Changing a minibinder against cytochrome c4

The target was cytochrome c4 from Alcaligenaceae, or possibly one domain of it.

Target sequence: MKKLLKGLGIAFAFATCTQTALAQDATITPDPKRGELLFTQGDVNRGVIPCFSCHGEGGNSVIATQPSLAGHPAGYIVAQLNNLDLTPEGPQKHRNNYEGFTNSMVMMAVAPALTPQDRADIAAYVSGLKLTGPAKSQNAGDLEFVHRGREIWRAGIPERGVPACAACHGVSGKGMPEQYPFLAGQHPEYLYGQLRAFADGYRNNGGTENMMGTIANRMSIADMKAVADYAAGLR

Starting binder sequence: MNKEVVEEFIEILKEELKKLGIEKDPELKELLEKMKNAKELYELFKNFSDFAKIVDQLGKSVFNIIMQFVLFVVKLAEAAQ

Predicted structure:
Amino acid sequence: MKKLLKGLGIAFAFATCTQTALAQDATITPDPKRGELLFTQGDVNRGVIPCFSCHGEGGNSVIATQPSLAGHPAGYIVAQLNNLDLTPEGPQKHRNNYEGFTNSMVMMAVAPALTPQDRADIAAYVSGLKLTGPAKSQNAGDLEFVHRGREIWRAGIPERGVPACAACHGVSGKGMPEQYPFLAGQHPEYLYGQLRAFADGYRNNGGTENMMGTIANRMSIADMKAVADYAAGLR
Amino acid sequence: MNKEVVEEFIEILKEELKKLGIEKDPELKELLEKMKNAKELYELFKNFSDFAKIVDQLGKSVFNIIMQFVLFVVKLAEAAQ
Repeated sequence: MKKLLKGLGIAFAFATCTQTALAQDATITPDPKRGELLFTQGDVNRGVIPCFSCHGEGGNSVIATQPSLAGHPAGYIVAQLNNLDLTPEGPQKHRNNYEGFTNSMVMMAVAPALTPQDRADIAAYVSGLKLTGPAKSQNAGDLEFVHRGREIWRAGIPERGVPACAACHGVSGKGMPEQYPFLAGQHPEYLYGQLRAFADGYRNNGGTENMMGTIANRMSIADMKAVADYAAGLR
Repeated sequence: MNKEVVEEFIEILKEELKKLGIEKDPELKELLEKMKNAKELYELFKNFSDFAKIVDQLGKSVFNIIMQFVLFVVKLAEAAQ
């Protein structure tokens, strides 16, 4: 369908420079004030759950298995909400539940109630929030463990083909526009669970060609824990 | 706010605490009462957030109580239609 539309779309787009197909993507205007209302109040009549009840006031989570959302790029948030919705057509990216490691089943029950406009609005709101209650490294006293996490973060694991985490997530773990999440100060339990889910195929939405899945699959469990703990300590 | 749906949710949360072996915790009991007596949904949602935080601090899984919270909001939506 899209291949046929793209082949015809080149000629069609030039013949109809104001064509509606491109306008559909441009018709969603994010409204962070509406996003704030959805985040703090939900919309009970539509079964929309108040996000803050699990993700914390201002997107600052105090529950180790529920990620903080403050400061994530808006495009990242929209993508996660889309990939938690069980109703897509054709090949899809996903965030499946990995029993024992993730709680994605909660968000898989939540995401279908959110319209595309809701997702854009929430994402616009949370991307402007600041992480004021960051998680802490749980192993700051274990110097070898801390040094290993820092080494992986800054230099990767070259002998296994793992690139430096900082190359995409930033030296300080604050992400990059649109697609690289803000990891600094995130719960280490959450980060470790996501690396396990990527490595074992329960999450495949890790960028182009599922890059995070490939990276995580090349890491040992000990290295996953070390780098997750290091990222939790970033500021 | 549908009082019957709220009271059913409170009883479900009490049963989950019993399964976790923490039903006698005084802070959790206080939060259950605050949720039961909440005058506005935001107050209930905030007290649930605190409830889940305490369960987590006590070293217990929050998965079941969070799933019950999700179902509770769905039930509120159904009752409003």

All structures and effects on binding described here were predicted rather than measured, and they could be mistaken.

Trial 1 made two changes, S49H and F63Q, to the starting binder, which served as the first reference. Binder S49 had hydrogen-bonded to the backbone of target S53, while binder F63 had rested against target N103, M105 and V106. The predicted effect on binding was detrimental. H49 added a hydrogen bond to the backbone of target F52, but Q63 reached only target N103. Losing the greasy contact with methionine and valine probably cost more than the new bond returned.

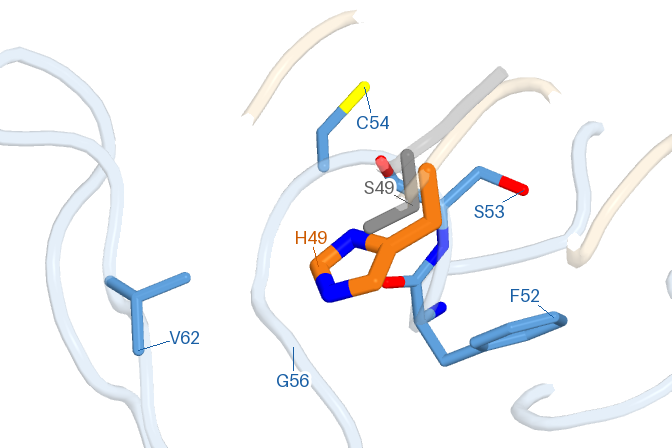
S49H near target F52, S53 and C54, with the old side chain in gray, the new one in orange and target residues in blue. Each close-up shows one of several predicted models, with close polar atoms joined by dashes; some don't hold up in repeat predictions, and the text doesn't count them.

Trial 2 combined D56E and F69L. Binder D56 had touched target I63 and hydrogen-bonded to the backbone of target A64, and binder F69 had covered target I49, P50 and S53. In the prediction, the variant looked neither better nor worse than the reference. The longer E56 added hydrogen bonds to target T65, while L69 kept only target I49. A gain may have offset a loss, or neither may have mattered much.

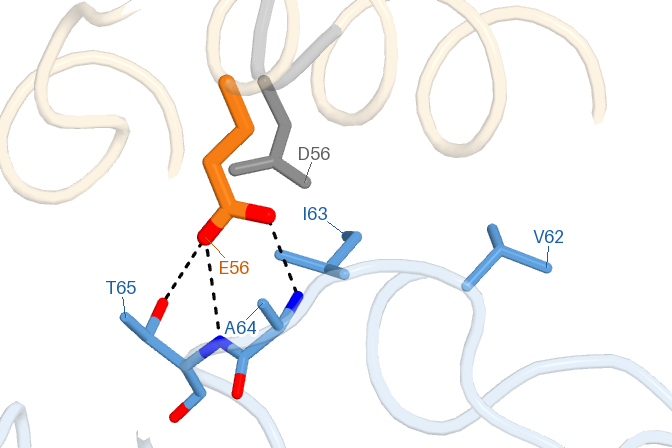
D56E beside target V62, I63, A64 and T65.

Trial 3 tried Y42L and D56W, replacing the binder tyrosine that lay against target F52 and the aspartate beside target I63 and A64. This variant was predicted to bind far less tightly than the reference. It could not be placed reliably on the target, so there were no contacts to explain the drop.

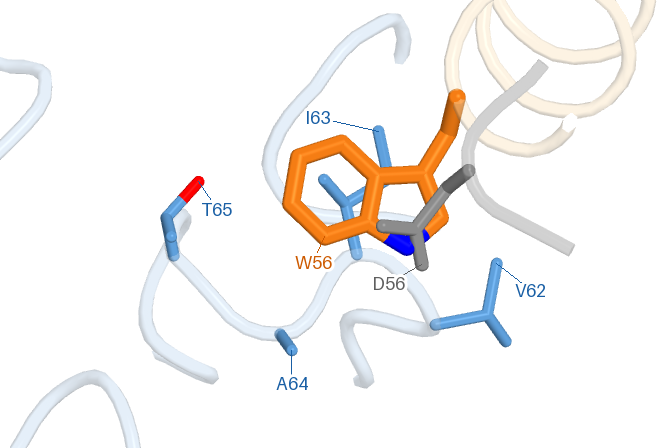
D56W with target V62, I63, A64 and T65.

Trial 4 paired F45L with I66Y. Binder F45 had contacted target P50 and F52, its backbone hydrogen-bonding to target S53, and binder I66 had sat against target C54, Q66 and V106. Computed binding decreased. Y66 kept the same partners, but L45 held only target P50, and binder D56 lost its hydrogen bond. The smaller side chain at 45 was a plausible cause, though it was not tested alone.

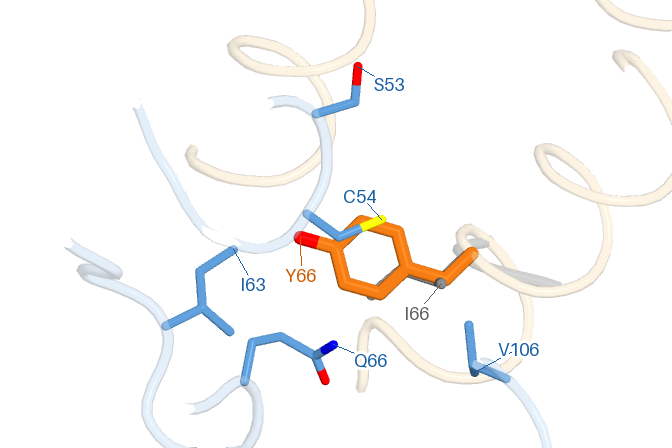
I66Y among target C54, Q66 and V106.

Trial 5 brought back S49H, next to target S53, along with V62T, at a binder valine that touched target I63. The expected outcome for binding was essentially no change. H49 again bonded to the backbones of target F52 and S53, and T62, similar in shape to valine, stayed on target I63. This suggested that F63Q had been the costly part of trial 1.

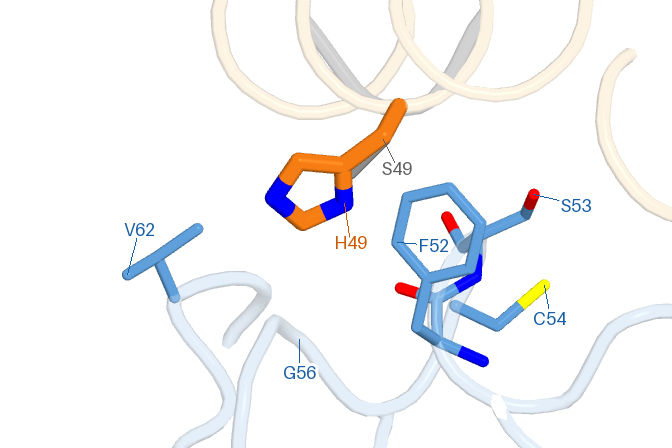
S49H alongside target F52, S53 and C54.

Trial 6 made the single change I66F, where the binder's fourth helix met target C54, Q66 and V106. The modelled effect on binding was favorable, and this variant became the reference. F66 had the same partners, and its larger, flat ring probably filled the space between them better. Elsewhere, binder K46 gained a salt bridge to target E57, and binder M67 and V70 reached target M105 and A109, respectively. Binder D56 lost its hydrogen bond, however, and V70 left target I49.

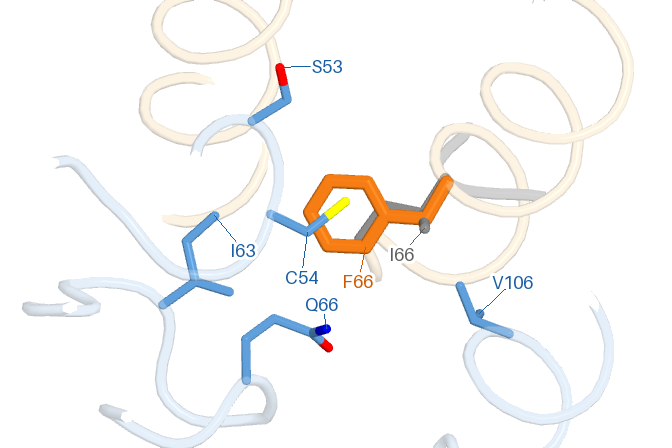
I66F with target S53, C54, I63, Q66 and V106.

Trial 7 introduced F45D and V73L. In the new reference, binder F45 lay across target V44, P50 and F52, and binder V73 met target V44, G47 and I49. The variant looked like a much worse binder in the prediction, with no dependable bound arrangement. Putting a charge on this nonpolar patch was a likely problem, although crowding by the larger leucine could not be excluded.

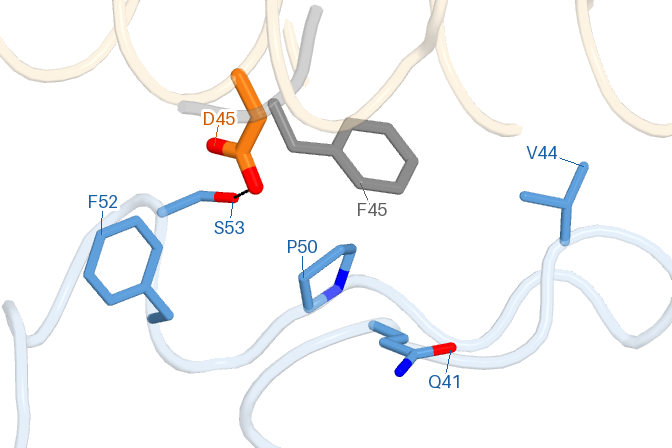
F45D near target V44, P50, F52 and S53.

Trial 8 tested F63E, at the binder ring that covered target N103, M105 and V106. Taken alone, this change was predicted to loosen binding. Like glutamine before it, glutamate kept only target N103. The target's M105 and V106 offered nonpolar surface, which a charged or strongly polar side chain was probably ill suited to cover.

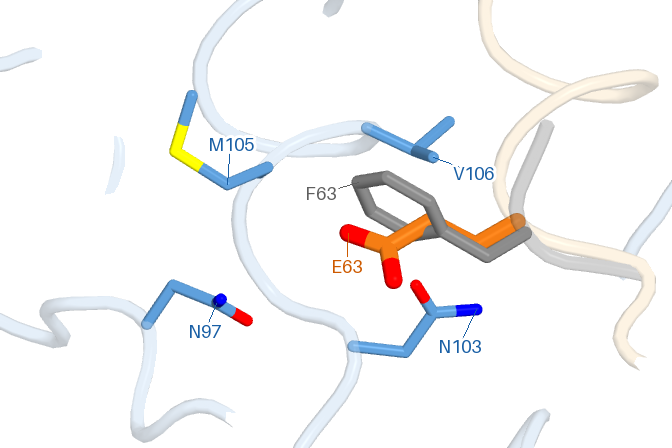
F63E facing target N103, M105 and V106.

Trial 9 combined Y42K and D56E, at binder residues that touched target F52 and I63, respectively. Predicted binding fell sharply, and the binder's position on the target became uncertain. D56E had been tolerated in trial 2, but in a different design and with a different companion, so neither change could be singled out.

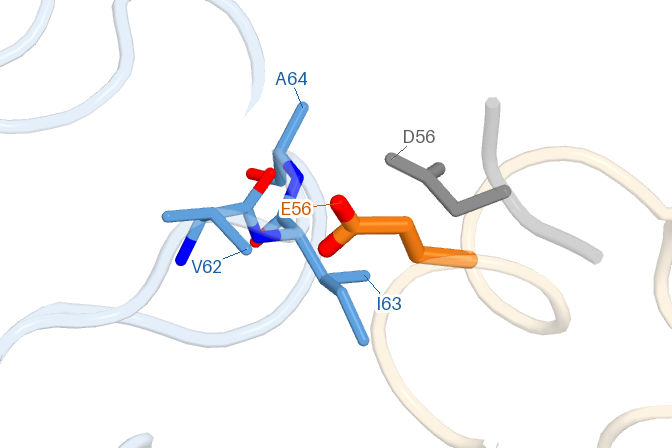
D56E near target V62, I63 and A64, with the variant laid onto the earlier design's pose.

Trial 10 made the change A52K in the binder's third helix, where alanine only grazed target I63. The computed outcome for binding was a steep decline. No trustworthy complex emerged to show why, but a long, charged lysine may not have fitted in the alanine's space. Even a residue with little contact can have little room to grow.

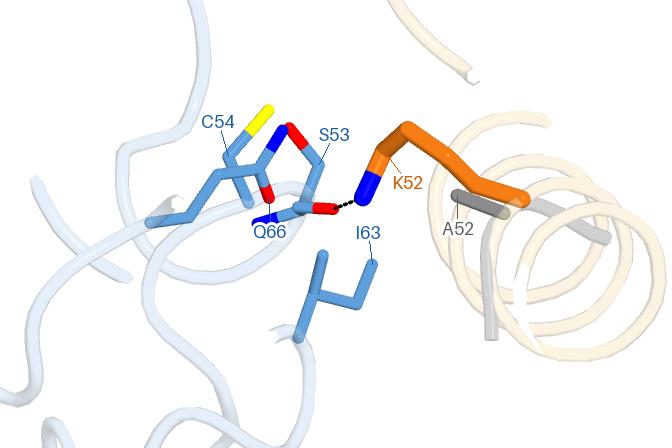
A52K with target S53, C54, I63 and Q66.

Trial 11 tried F66Y, adding a hydroxyl to the binder ring that sat against target C54, Q66 and V106. The predicted effect on binding was neutral, and F66 stayed. Y66 kept those partners, although binder K46 lost its salt bridge and binder V70 traded target V110 for I49. The site seemed to accept either ring, which strengthened the suspicion about F45L in trial 4.

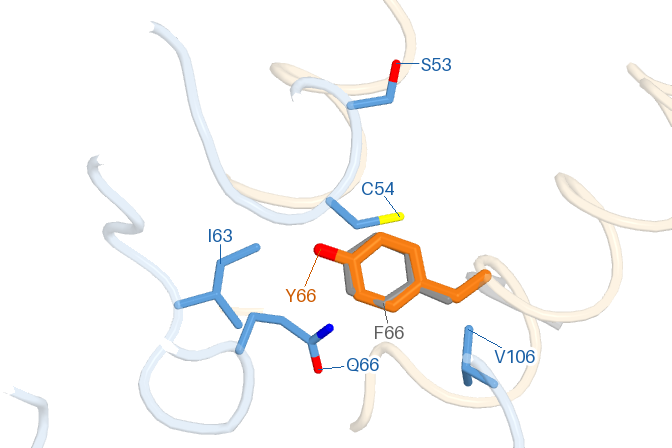
F66Y among target C54, Q66 and V106.

Trial 12 paired K46G with V70N. Binder K46 had formed the salt bridge to target E57, and binder V70 had leaned on target A109 and V110. As modelled, the variant looked like a far worse binder than the reference. G46 merely brushed target F52, binder Y42 lost its hold on that ring, and the polar N70 lay against target I49 and V110. Glycine may have loosened the helix as well as removing the charge, and asparagine was probably a poor match for its greasy neighbors.

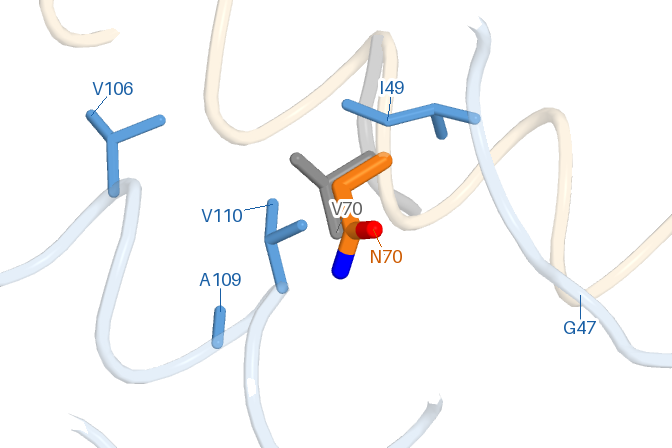
V70N beside target I49, A109 and V110.

Trial 13 introduced F69T and V74R in the fourth helix. Binder F69 had covered target I49, P50 and S53, while binder V74 had made no lasting contact. The variant was predicted to bind more tightly than the reference, and both changes were carried forward. R74 hydrogen-bonded to the backbone of target A109. T69 touched only target I49, while binder F45 settled against target I49 and S53, giving up target V44 and its backbone hydrogen bond. Arginine's long reach, this repacking, or both could have explained the gain.

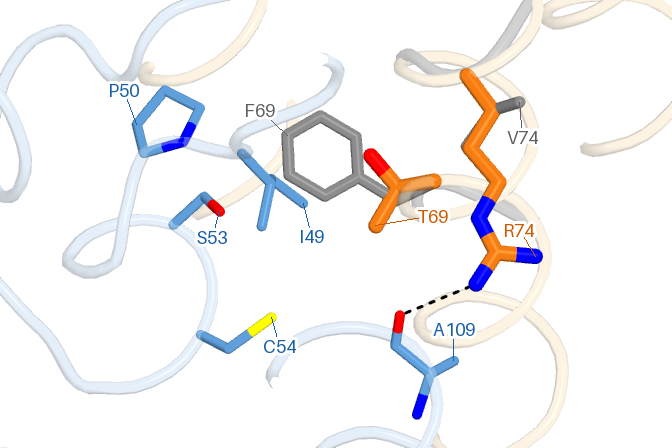
F69T and V74R with target I49, P50, S53, C54 and A109.

Trial 14 combined L41N and Y42K, where the binder's third helix touched target V44 and F52. Computed binding increased, and this variant became the reference. N41 stayed on target V44, K42 had no consistent partner, and binder F45 and V73 both picked up target V44. A closer fit around that valine may have helped. Y42K had also been part of the sharp drop in trial 9, so its effect seemed to depend on the surrounding sequence.

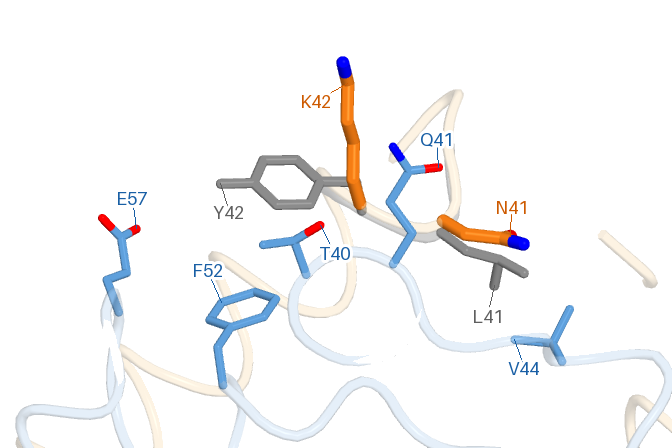
L41N and Y42K near target V44, F52 and E57.

Trial 15 made the changes F63L and F66H. Binder F63 had contacted target N103, M105 and V106, and binder F66 had met target C54, Q66 and V106. The expected outcome for binding was about unchanged, so the reference stood. H66 kept its site's contacts, perhaps because it too was a flat ring. L63 lost target V106 but, unlike glutamine or glutamate, held target M105, consistent with a preference for nonpolar side chains there.

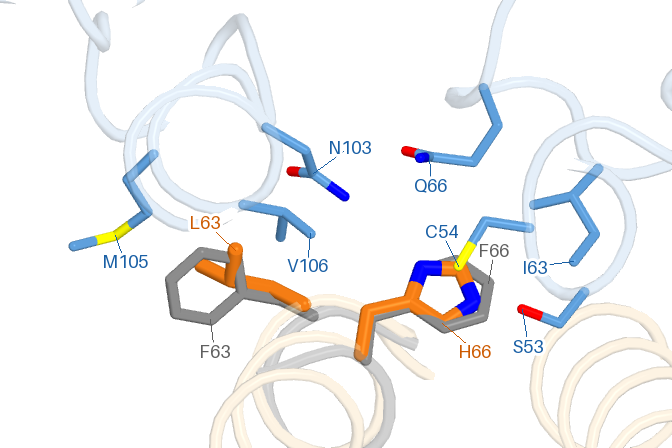
F63L and F66H with target C54, Q66, N103, M105 and V106.

Trial 16 tried D56I and R74L. Binder D56 had rested on target I63, and binder R74 had bonded to the backbone of target A109. The predicted effect on binding was strongly detrimental. I56 still touched target I63, but L74 could not make the hydrogen bond and only skimmed target G47. That loss may have contributed, as may the removal of the charge at 56.

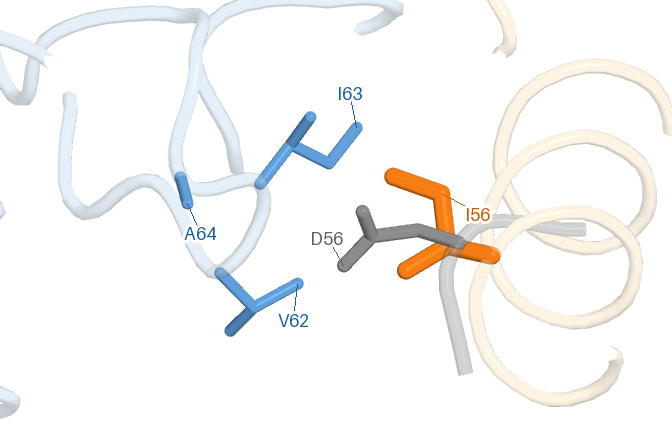
D56I beside target V62, I63 and A64.

Trial 17 paired K53Y with T69K, at binder residues that lay against target V62 and I49, respectively. In the prediction, the variant looked like a much worse binder than the reference. Its placement was too uncertain to read contacts from. Lysine beside the nonpolar target I49 was one possible cause, and a bulky tyrosine at 53 another.

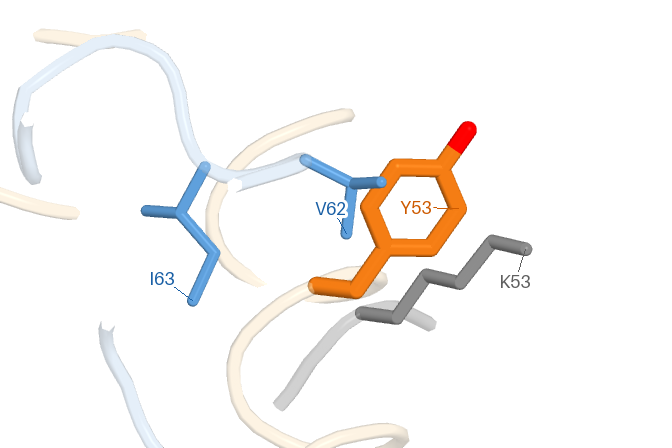
K53Y next to target V62 and I63.

The best design overall came from trial 14. It carried L41N, Y42K, I66F, F69T and V74R, and was predicted to bind far better than the starting binder.

Final binder sequence: MNKEVVEEFIEILKEELKKLGIEKDPELKELLEKMKNAKENKELFKNFSDFAKIVDQLGKSVFNIFMQTVLFVRKLAEAAQ

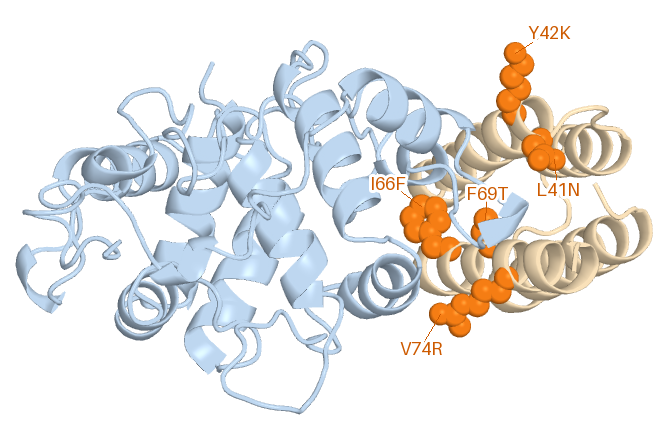
The final complex, with the target in pale blue, the binder in pale orange and the side chains that differ from the start as orange spheres.

For this target, the predictions favored a mostly nonpolar face on the binder's third and fourth helices, built around positions 45, 63 and 66. Phenylalanine at 45 spanned target V44, I49, P50, F52 and S53. Position 63 seemed to need a hydrophobic side chain over target M105. Position 66 favored a ring against target C54, Q66 and V106, and I66F was the only gain traced to a single change. Binder M67, V70 and V73 extended this face. Around it, the predictions favored threonine at 69 together with an arginine at 74 that reached the backbone of target A109, and asparagine at 41 together with lysine at 42.

The predictions argued most directly against glutamate at binder position 63 and lysine in place of the small A52. With less certainty, because these changes came in pairs, they also disfavored leucine or aspartate at 45, glutamine at 63, large hydrophobic residues at 56, removal of R74, glycine at 46 with asparagine at 70, and tyrosine at 53 with lysine at 69. Variants with extra hydrogen bonds from 49 or 56 brought no predicted gain, so keeping the target's nonpolar patches covered looked like the better priority.